# Designing a minibinder against a Nocardioides SCP domain protein

How does a small protein grip a surface that mixes oily side chains, exposed backbone and charged arginines? Covering the oily parts releases water, but any polar group buried along the way needs a new partner. That is the problem posed by our target, an SCP domain-containing protein from Nocardioides.

The target sequence: MTKIFRLVACTVLGLALGMAGSPSEAAVVAPSGVTRSVVSVQDVVPTRLLIQRLLEDRVLALTNVERRKHGCPTLRANTYLRKSARGHTVTMAAHDLMSHQLPGEPYFSRRITRAGYRGWSSVAENVARGFSGPSSVVRAWMNSPSHRRNILNCRYRDLGVGVALDGGQLWWTQNFGRR

The starting binder, 64 residues long: MKIQILELEMDISPEDYEEDKEFVKMIFLTVLKHLGYDVDEKSIKVKVDKKKNIVIARGEAVKR

Here is the predicted structure of the unmutated complex.
Amino acid sequence: MTKIFRLVACTVLGLALGMAGSPSEAAVVAPSGVTRSVVSVQDVVPTRLLIQRLLEDRVLALTNVERRKHGCPTLRANTYLRKSARGHTVTMAAHDLMSHQLPGEPYFSRRITRAGYRGWSSVAENVARGFSGPSSVVRAWMNSPSHRRNILNCRYRDLGVGVALDGGQLWWTQNFGRR
Amino acid sequence: MKIQILELEMDISPEDYEEDKEFVKMIFLTVLKHLGYDVDEKSIKVKVDKKKNIVIARGEAVKR
């Protein structure tokens, strides 16, 4: 499995940081060694969720940069659209398949309604896989005419973003809405 | 408490980093704070590894 976020901690072996009047006993000092500890922080569930949220929030911010450049109102983060986007993103990652509808899934508009975003007049969805960060995925969507049209549709007011870390890559979903 | 050198290797491309440098530093600080570290912000350095297509943030910290 490829690790996406890895924390490496280096502690100097055999030194107690005797910079301040250490105890009278001197430790036997081996040649300078560095003990390395490696943690894949995405495997710690609270940390994985934090990273996913940071990426999701940045996609929303960058999407709104593009909308402001084109005179559209900024989109509001919406909890139900985020829930819908996250659920679909996890499903795509679990199947290793990028699609607006996987086997056994309802169509995206029904997923949005089921997540709690009700009474909408229009909704849309963008998906992507394999982009390493928020800047590259938003740029890729802006360079795709159909995805760009969703981002630049000034009628939308709400956005939810979902990110999943799986299989050594990131999976991305935008769900747009207007009530 | 002991001082540690922490590196967060991020599978974020050098291009993504160059386009949004402050976001990469924010990830490093936010994640390490969540894990219970106090990071010396002035010690933070970011390196790119173009061969591996990753970004590495490094800083000095103490575990709270």
């Amino acid at each position: 499995m490829t690790k996406i976020f890895r924390l490496v901690a280096c502690t100097v072996l055999g030194l107690a940081l005797g910079m301040a009047g250490s105890p009278s006993e001197a430790a036997v000092v081996a040649p300078s060694g560095v003990t390395r500890s490696v943690v894949s922080v995405q495997d710690v569930v609270p940390t994985r969720l934090l990273i996913q949220r940071l990426l999701e929030d940045r996609v929303l911010a960058l999407t709104n940069v593009e909308r402001r450049k084109h005179g559209c109102p900024t989109l509001r983060a919406n909890t139900y659209l985020r829930k819908s986007a996250r659920g679909h993103t996890v499903t795509m990652a679990a199947h290793d398949l990028m699609s607006h509808q996987l086997p056994g899934e309802p169509y995206f508009s029904r997923r949005i309604t089921r997540a709690g975003y009700r009474g909408w007049s229009s909704v849309a969805e963008n998906v992507a896989r394999g982009f390493s960060g928020p800047s590259s995925v938003v740029r890729a969507w802006m360079n795709s005419p159909s995805h760009r049209r969703n981002i630049l549709n000034c009628r939308y007011r709400d956005l939810g973003v979902g990110v999943a870390l799986d299989g050594g890559q990131l999976w991305w979903t935008q769900n747009f809405g207007r009530r | 408490m002991k001082i540690q050198i922490l590196e967060l290797e991020m599978d974020i491309s050098p291009e993504d980093y160059e386009e949004d440098k402050e976001f990469v530093k924010m990830i490093f600080l936010t994640v390490l704070k969540h894990l219970g570290y106090d990071v010396d912000e002035k010690s933070i350095k970011v390196k790119v590894d173009k061969k591996k297509n990753i970004v590495i943030a490094r800083g000095e910290a103490v575990k709270r």

Every structure here is modelled, and every verdict on binding is a prediction drawn from the modelled interface. Each mutant carries changes to the binder and is compared with the baseline, the best design so far.

## 1. Q4H/E9D/D16Q

Does Q4H/E9D/D16Q weaken or strengthen predicted binding? It weakens it greatly. In the baseline, binder Gln4 hydrogen-bonds to target Thr11, binder Glu9 forms a salt bridge with target Arg6, and binder Asp16 hydrogen-bonds to target Ser132, Gly133 and Ser136. The mutant cannot be placed reliably, so we cannot tell which change does the damage.

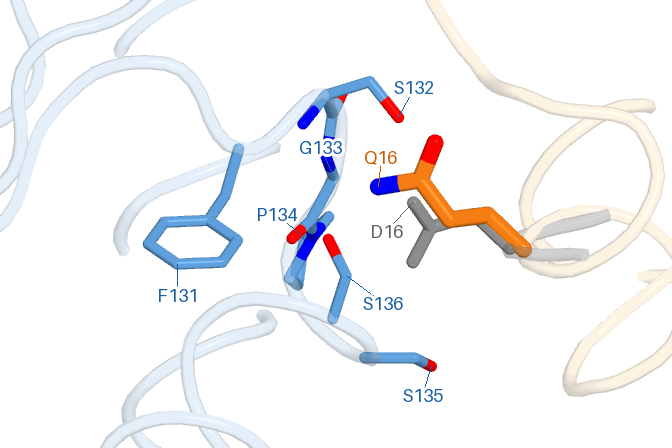
D16Q laid onto the baseline pose near target Ser132 and Ser136, with the old side chain gray, the new one orange and target residues blue. Throughout, dashed lines are the polar contacts of just the one model drawn; the discussion ignores those that don't recur across predictions.

## 2. I5L/L8V

How would you describe the impact of I5L/L8V on binding? Negative, by prediction. Binder position 5 keeps its backbone bond to target Cys10, and binder Val8 touches target Phe5 as well as Leu7. Hydrogen bonds to target Thr11, Ser132 and Gly133 disappear elsewhere, which may outweigh the added packing.

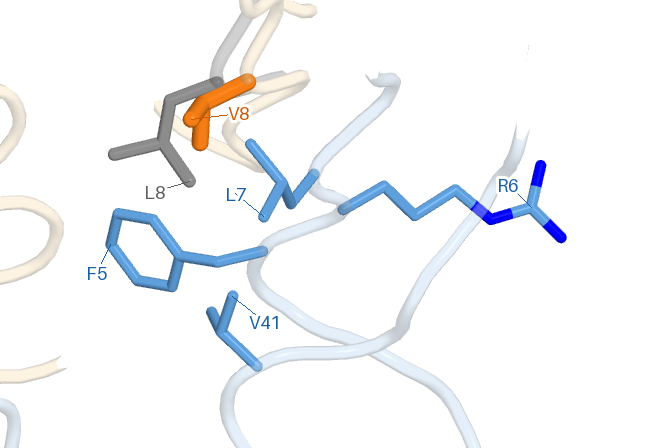
L8V beside target Phe5 and Leu7.

## 3. M26S/T30S

In what direction, if any, would M26S/T30S move predicted binding? Upward, and both changes enter the baseline. Binder Met26 only grazes target Leu54, and its replacement has no lasting contact. Binder Ser30 keeps target Leu54 but gives up Leu50. New packing appears on target Phe5 and Val41, so perhaps smaller side chains let the helix settle differently.

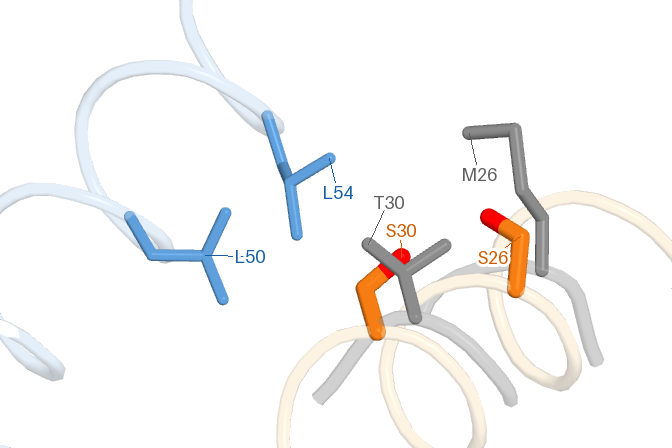
M26S/T30S with target Leu50 and Leu54.

## 4. L8F/D11E

Does L8F/D11E weaken or strengthen binding? Neither; the prediction is about steady, and the baseline stands. Binder Phe8 reaches further, to target Arg6 and Val41, while binder Glu11 keeps the backbone bond to target Ile4. Binder Ile12 and Ile27 leave target Phe5, however, so gains and losses may cancel.

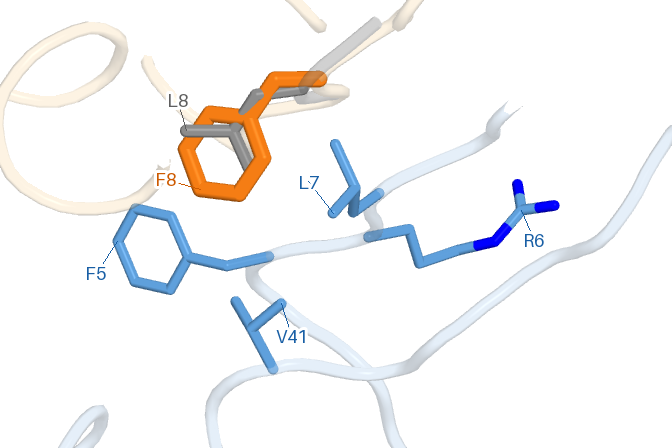
L8F among target Phe5, Arg6, Leu7 and Val41.

## 5. E9A/D16E/D20E

What impact would you expect from E9A/D16E/D20E? A strongly negative one is predicted. Alanine cannot keep binder Glu9's salt bridge to target Arg6. The other changes lengthen acids that meet target Ser132, Ser136 and Arg58, possibly spoiling their geometry. With no dependable pose for the mutant, that remains conjecture.

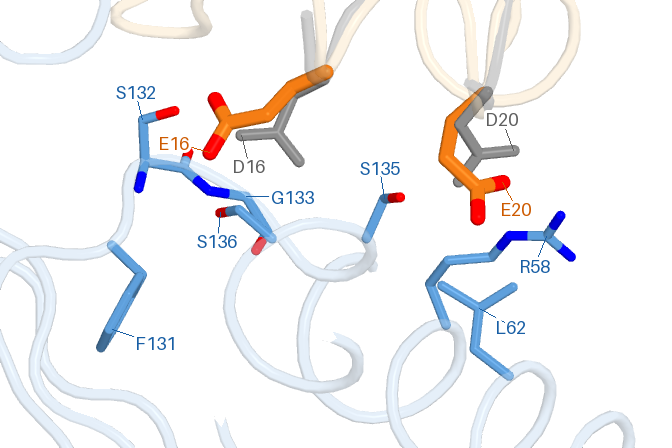
D16E/D20E laid onto the baseline pose near target Arg58, Ser132 and Ser136.

## 6. D11P

Which way, if any, does D11P move predicted binding? Upward, giving a new baseline. Binder Asp11 makes a backbone hydrogen bond with target Ile4; proline instead rests against target Ile51, Leu165 and Leu170. The binder shifts, and its Ile5 trades backbone pairing with target Cys10 for Ser37 and Val39.

Proline has a nonpolar ring and no backbone NH, so it plausibly discourages the old pairing while suiting the oily patch. Notice that one change can give a whole strand a different partner.

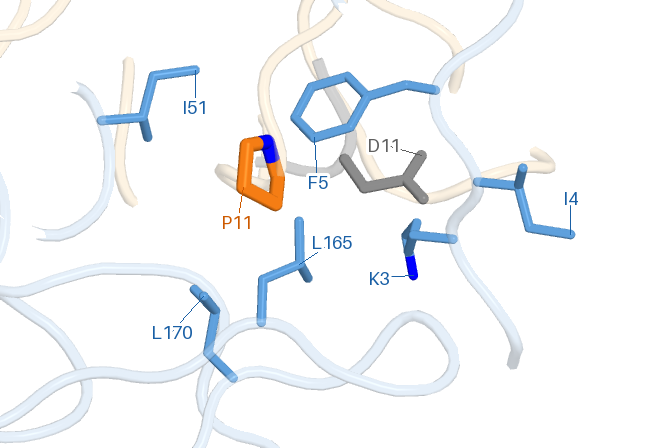
D11P with target Ile4, Ile51, Leu165 and Leu170.

## 7. I12V/F23E

Does I12V/F23E strengthen or weaken modelled binding? It weakens it sharply. Binder Phe23 lies against target Leu54, Leu55, Arg58 and Pro134. In a shifted pose, the glutamate hydrogen-bonds to target Ser132, Ser135 and Ser136, while binder Val12 touches target Ser132. The new bonds probably cannot repay the lost hydrophobic contact.

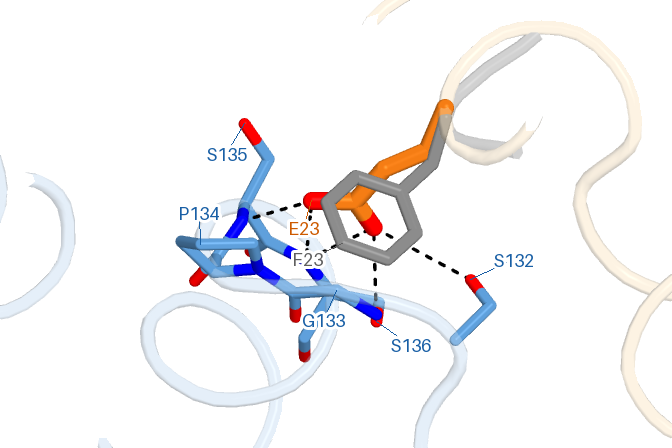
F23E near target Ser132, Ser135 and Ser136, with the old binder laid onto the new pose.

## 8. F23Q

How would you describe the impact of F23Q? Strongly negative, the prediction says. Of the ring's partners, binder Gln23 retains only target Pro134. Glutamine is neutral, so charge is not needed to explain the harm here: losing a large nonpolar surface appears to be enough.

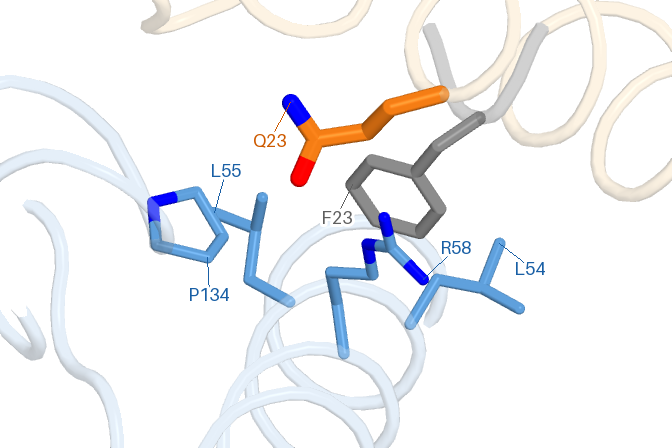
F23Q with target Leu54, Leu55, Arg58 and Pro134.

## 9. E18K/S30T/K52E

In what direction, if any, would E18K/S30T/K52E move predicted binding? It stays roughly put, and we keep the baseline. Binder position 18 has no stable contact either way, binder Thr30 meets target Leu54, and K52E removes a positive charge near target Arg6. Binder Ile5 loses contacts with target Ser37 and Val38, perhaps offsetting any benefit.

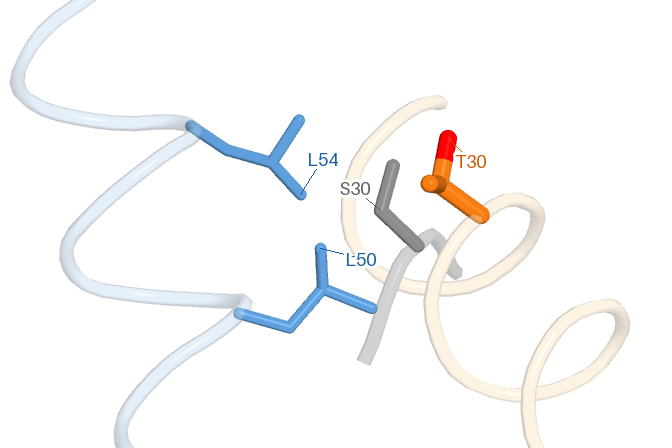
S30T beside target Leu50 and Leu54.

## 10. I3K/E7R/I27M

Does I3K/E7R/I27M weaken or strengthen predicted binding? It strengthens it, and all three carry forward. Binder Lys3, like the isoleucine, only brushes the target, and binder Arg7 preserves the backbone bonds to target Val39 and Val41. Binder Met27 reaches target Leu55 as well as Leu54. Its flexible, nonpolar chain may fit these leucines better, but no mutant isolates its contribution.

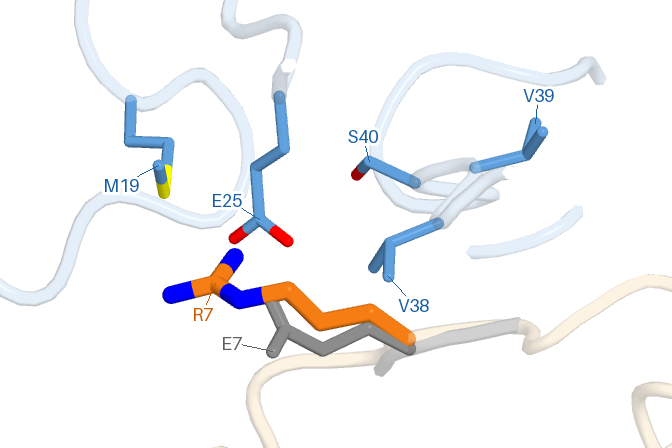
E7R near target Val38, Val39 and Ser40, with the old binder laid onto the new pose.

## 11. I12V/D20E

What is the impact of I12V/D20E on computed binding? Strongly negative. Binder Val12 loses isoleucine's faint contacts with target Leu55 and Pro134. Binder Glu20 keeps the salt bridge to target Arg58 and adds Ser135. The pose shifts and strand contacts with target Val38 and Val39 are lost, a likely cost far from either change.

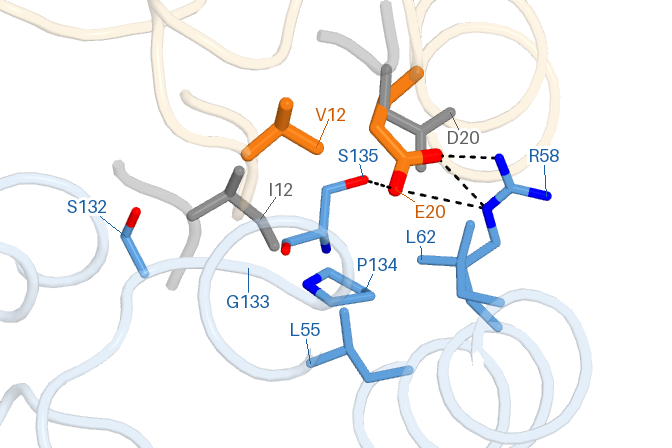
I12V/D20E with target Leu55, Arg58 and Ser135.

## 12. Q4W/P11Q/N53I

Where, if anywhere, does Q4W/P11Q/N53I take predicted binding? Far downward. Binder Trp4 gains packing on target Ser37 and Val39, and binder position 53 loses a glancing contact. Binder Gln11 abandons target Ile51, Leu165 and Leu170 as the pose moves. Losing proline is the natural suspect, given mutant 6, though the other changes may contribute.

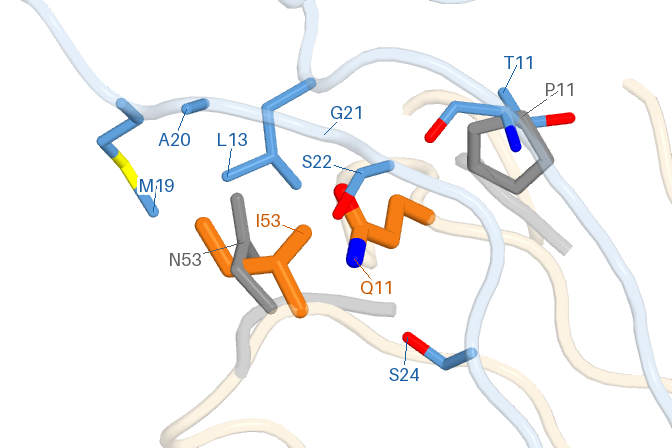
P11Q/N53I with target Thr11, Leu13 and Met19, the old binder laid onto the new pose.

## 13. I12K/L35Y

Does I12K/L35Y weaken or strengthen binding? The prediction is much weaker. Binder Lys12 makes a backbone hydrogen bond to target Ser132, and binder position 35 moves from target Val41 and Val44 to Val45 and Pro46. Added charge or bulk may drive the accompanying shift, which separates binder Pro11 from target Ile51 and binder Glu9 from target Gln42.

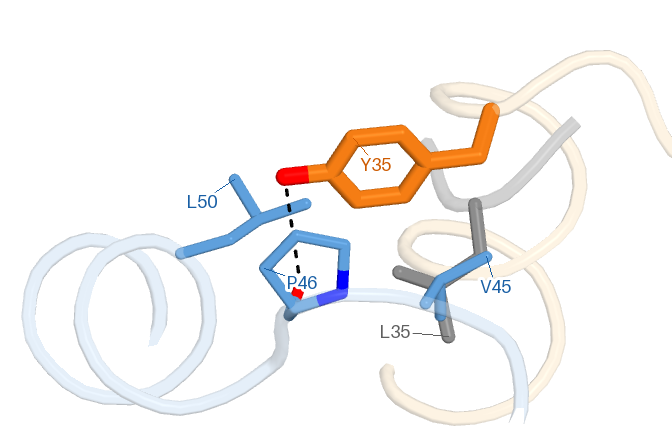
L35Y near target Val45 and Pro46, with the old binder laid onto the new pose.

## 14. I5E/E9T

How would you judge the impact of I5E/E9T? Negative for predicted binding. Both positions keep their backbone bonds, but binder Glu5 sets a charge against nonpolar target Val38, and binder Thr9 loses the packing on target Gln42. Either could hurt, as could the shift that takes binder Pro11 off target Leu170.

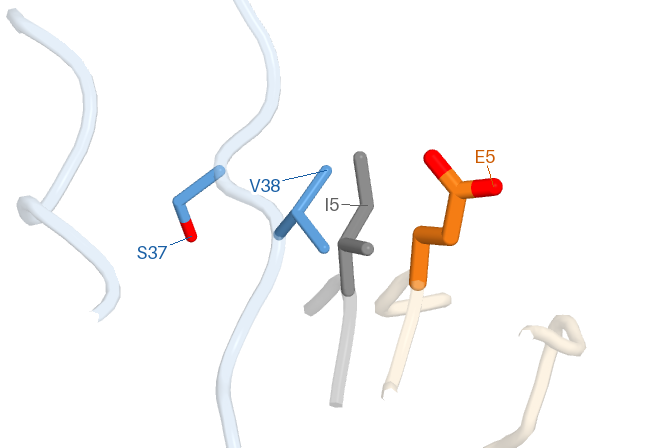
I5E beside target Ser37 and Val38.

## 15. D20E

In what direction, if any, would D20E move predicted binding? Downward. Binder Glu20 still pairs with target Arg58 and gains Ser135, but the pose shifts, costing contacts with target Gln42, Ser136 and Leu170. The extra methylene seems to disturb the wider fit. Mutant 11 falls further from the same baseline, suggesting that I12V adds harm there.

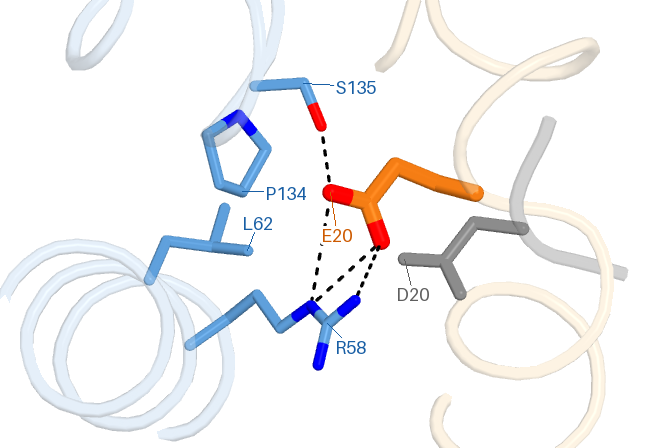
D20E with target Arg58 and Ser135.

## 16. K3Q

Does K3Q weaken or strengthen predicted binding? Neither; it is about steady, and the baseline stays. Lysine and glutamine alike only skim target Arg36, so this charge seems to matter little, even though the pose shifts and binder Ile5 gains contact with that arginine.

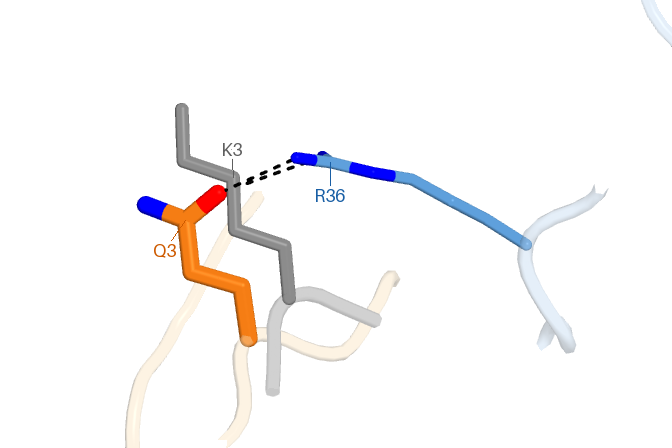
K3Q beside target Arg36.

## What does this target want?

The best design is mutant 10, which carries I3K/E7R/D11P/M26S/I27M/T30S relative to the start. It is predicted to bind far better, with a confidently modelled interface.

Its sequence: MKKQILRLEMPISPEDYEEDKEFVKSMFLSVLKHLGYDVDEKSIKVKVDKKKNIVIARGEAVKR

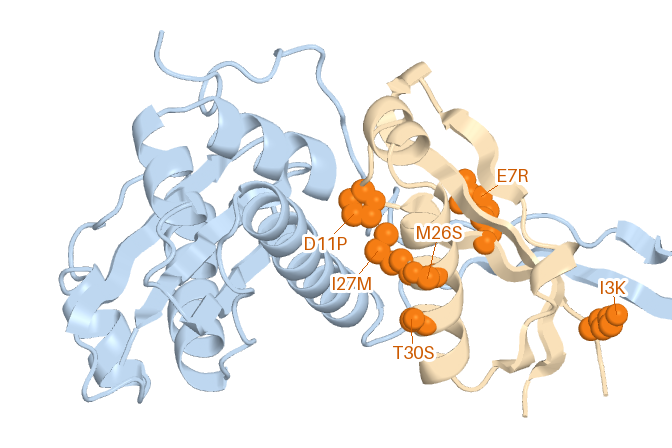
The final complex, with the target pale blue, the binder pale orange and side chains that differ from the start as orange spheres.

The predictions favor a binder strand, positions 5 to 9, whose backbone bonds to target Val39, Val41 and Gln42, with nonpolar side chains at 5, 6 and 8. They favor binder Pro11 against target Ile51, Leu165 and Leu170, and a large hydrophobic residue, binder Phe23, on target Leu54 and Leu55. Binder Met27 and the small Ser26 and Ser30 are supported only in combinations.

Among polar contacts, the preferred design keeps short acids: binder Asp16 by target Ser135 and Ser136, and binder Asp20 opposite target Arg58. The predictions argue against polar replacements at binder position 23 and a longer acid at 20, and less directly against disturbing Pro11, Ile12 or Leu35, or putting a charge at 5. Above all, they favor side chains that let the strand pairing and hydrophobic packing hold together in one pose.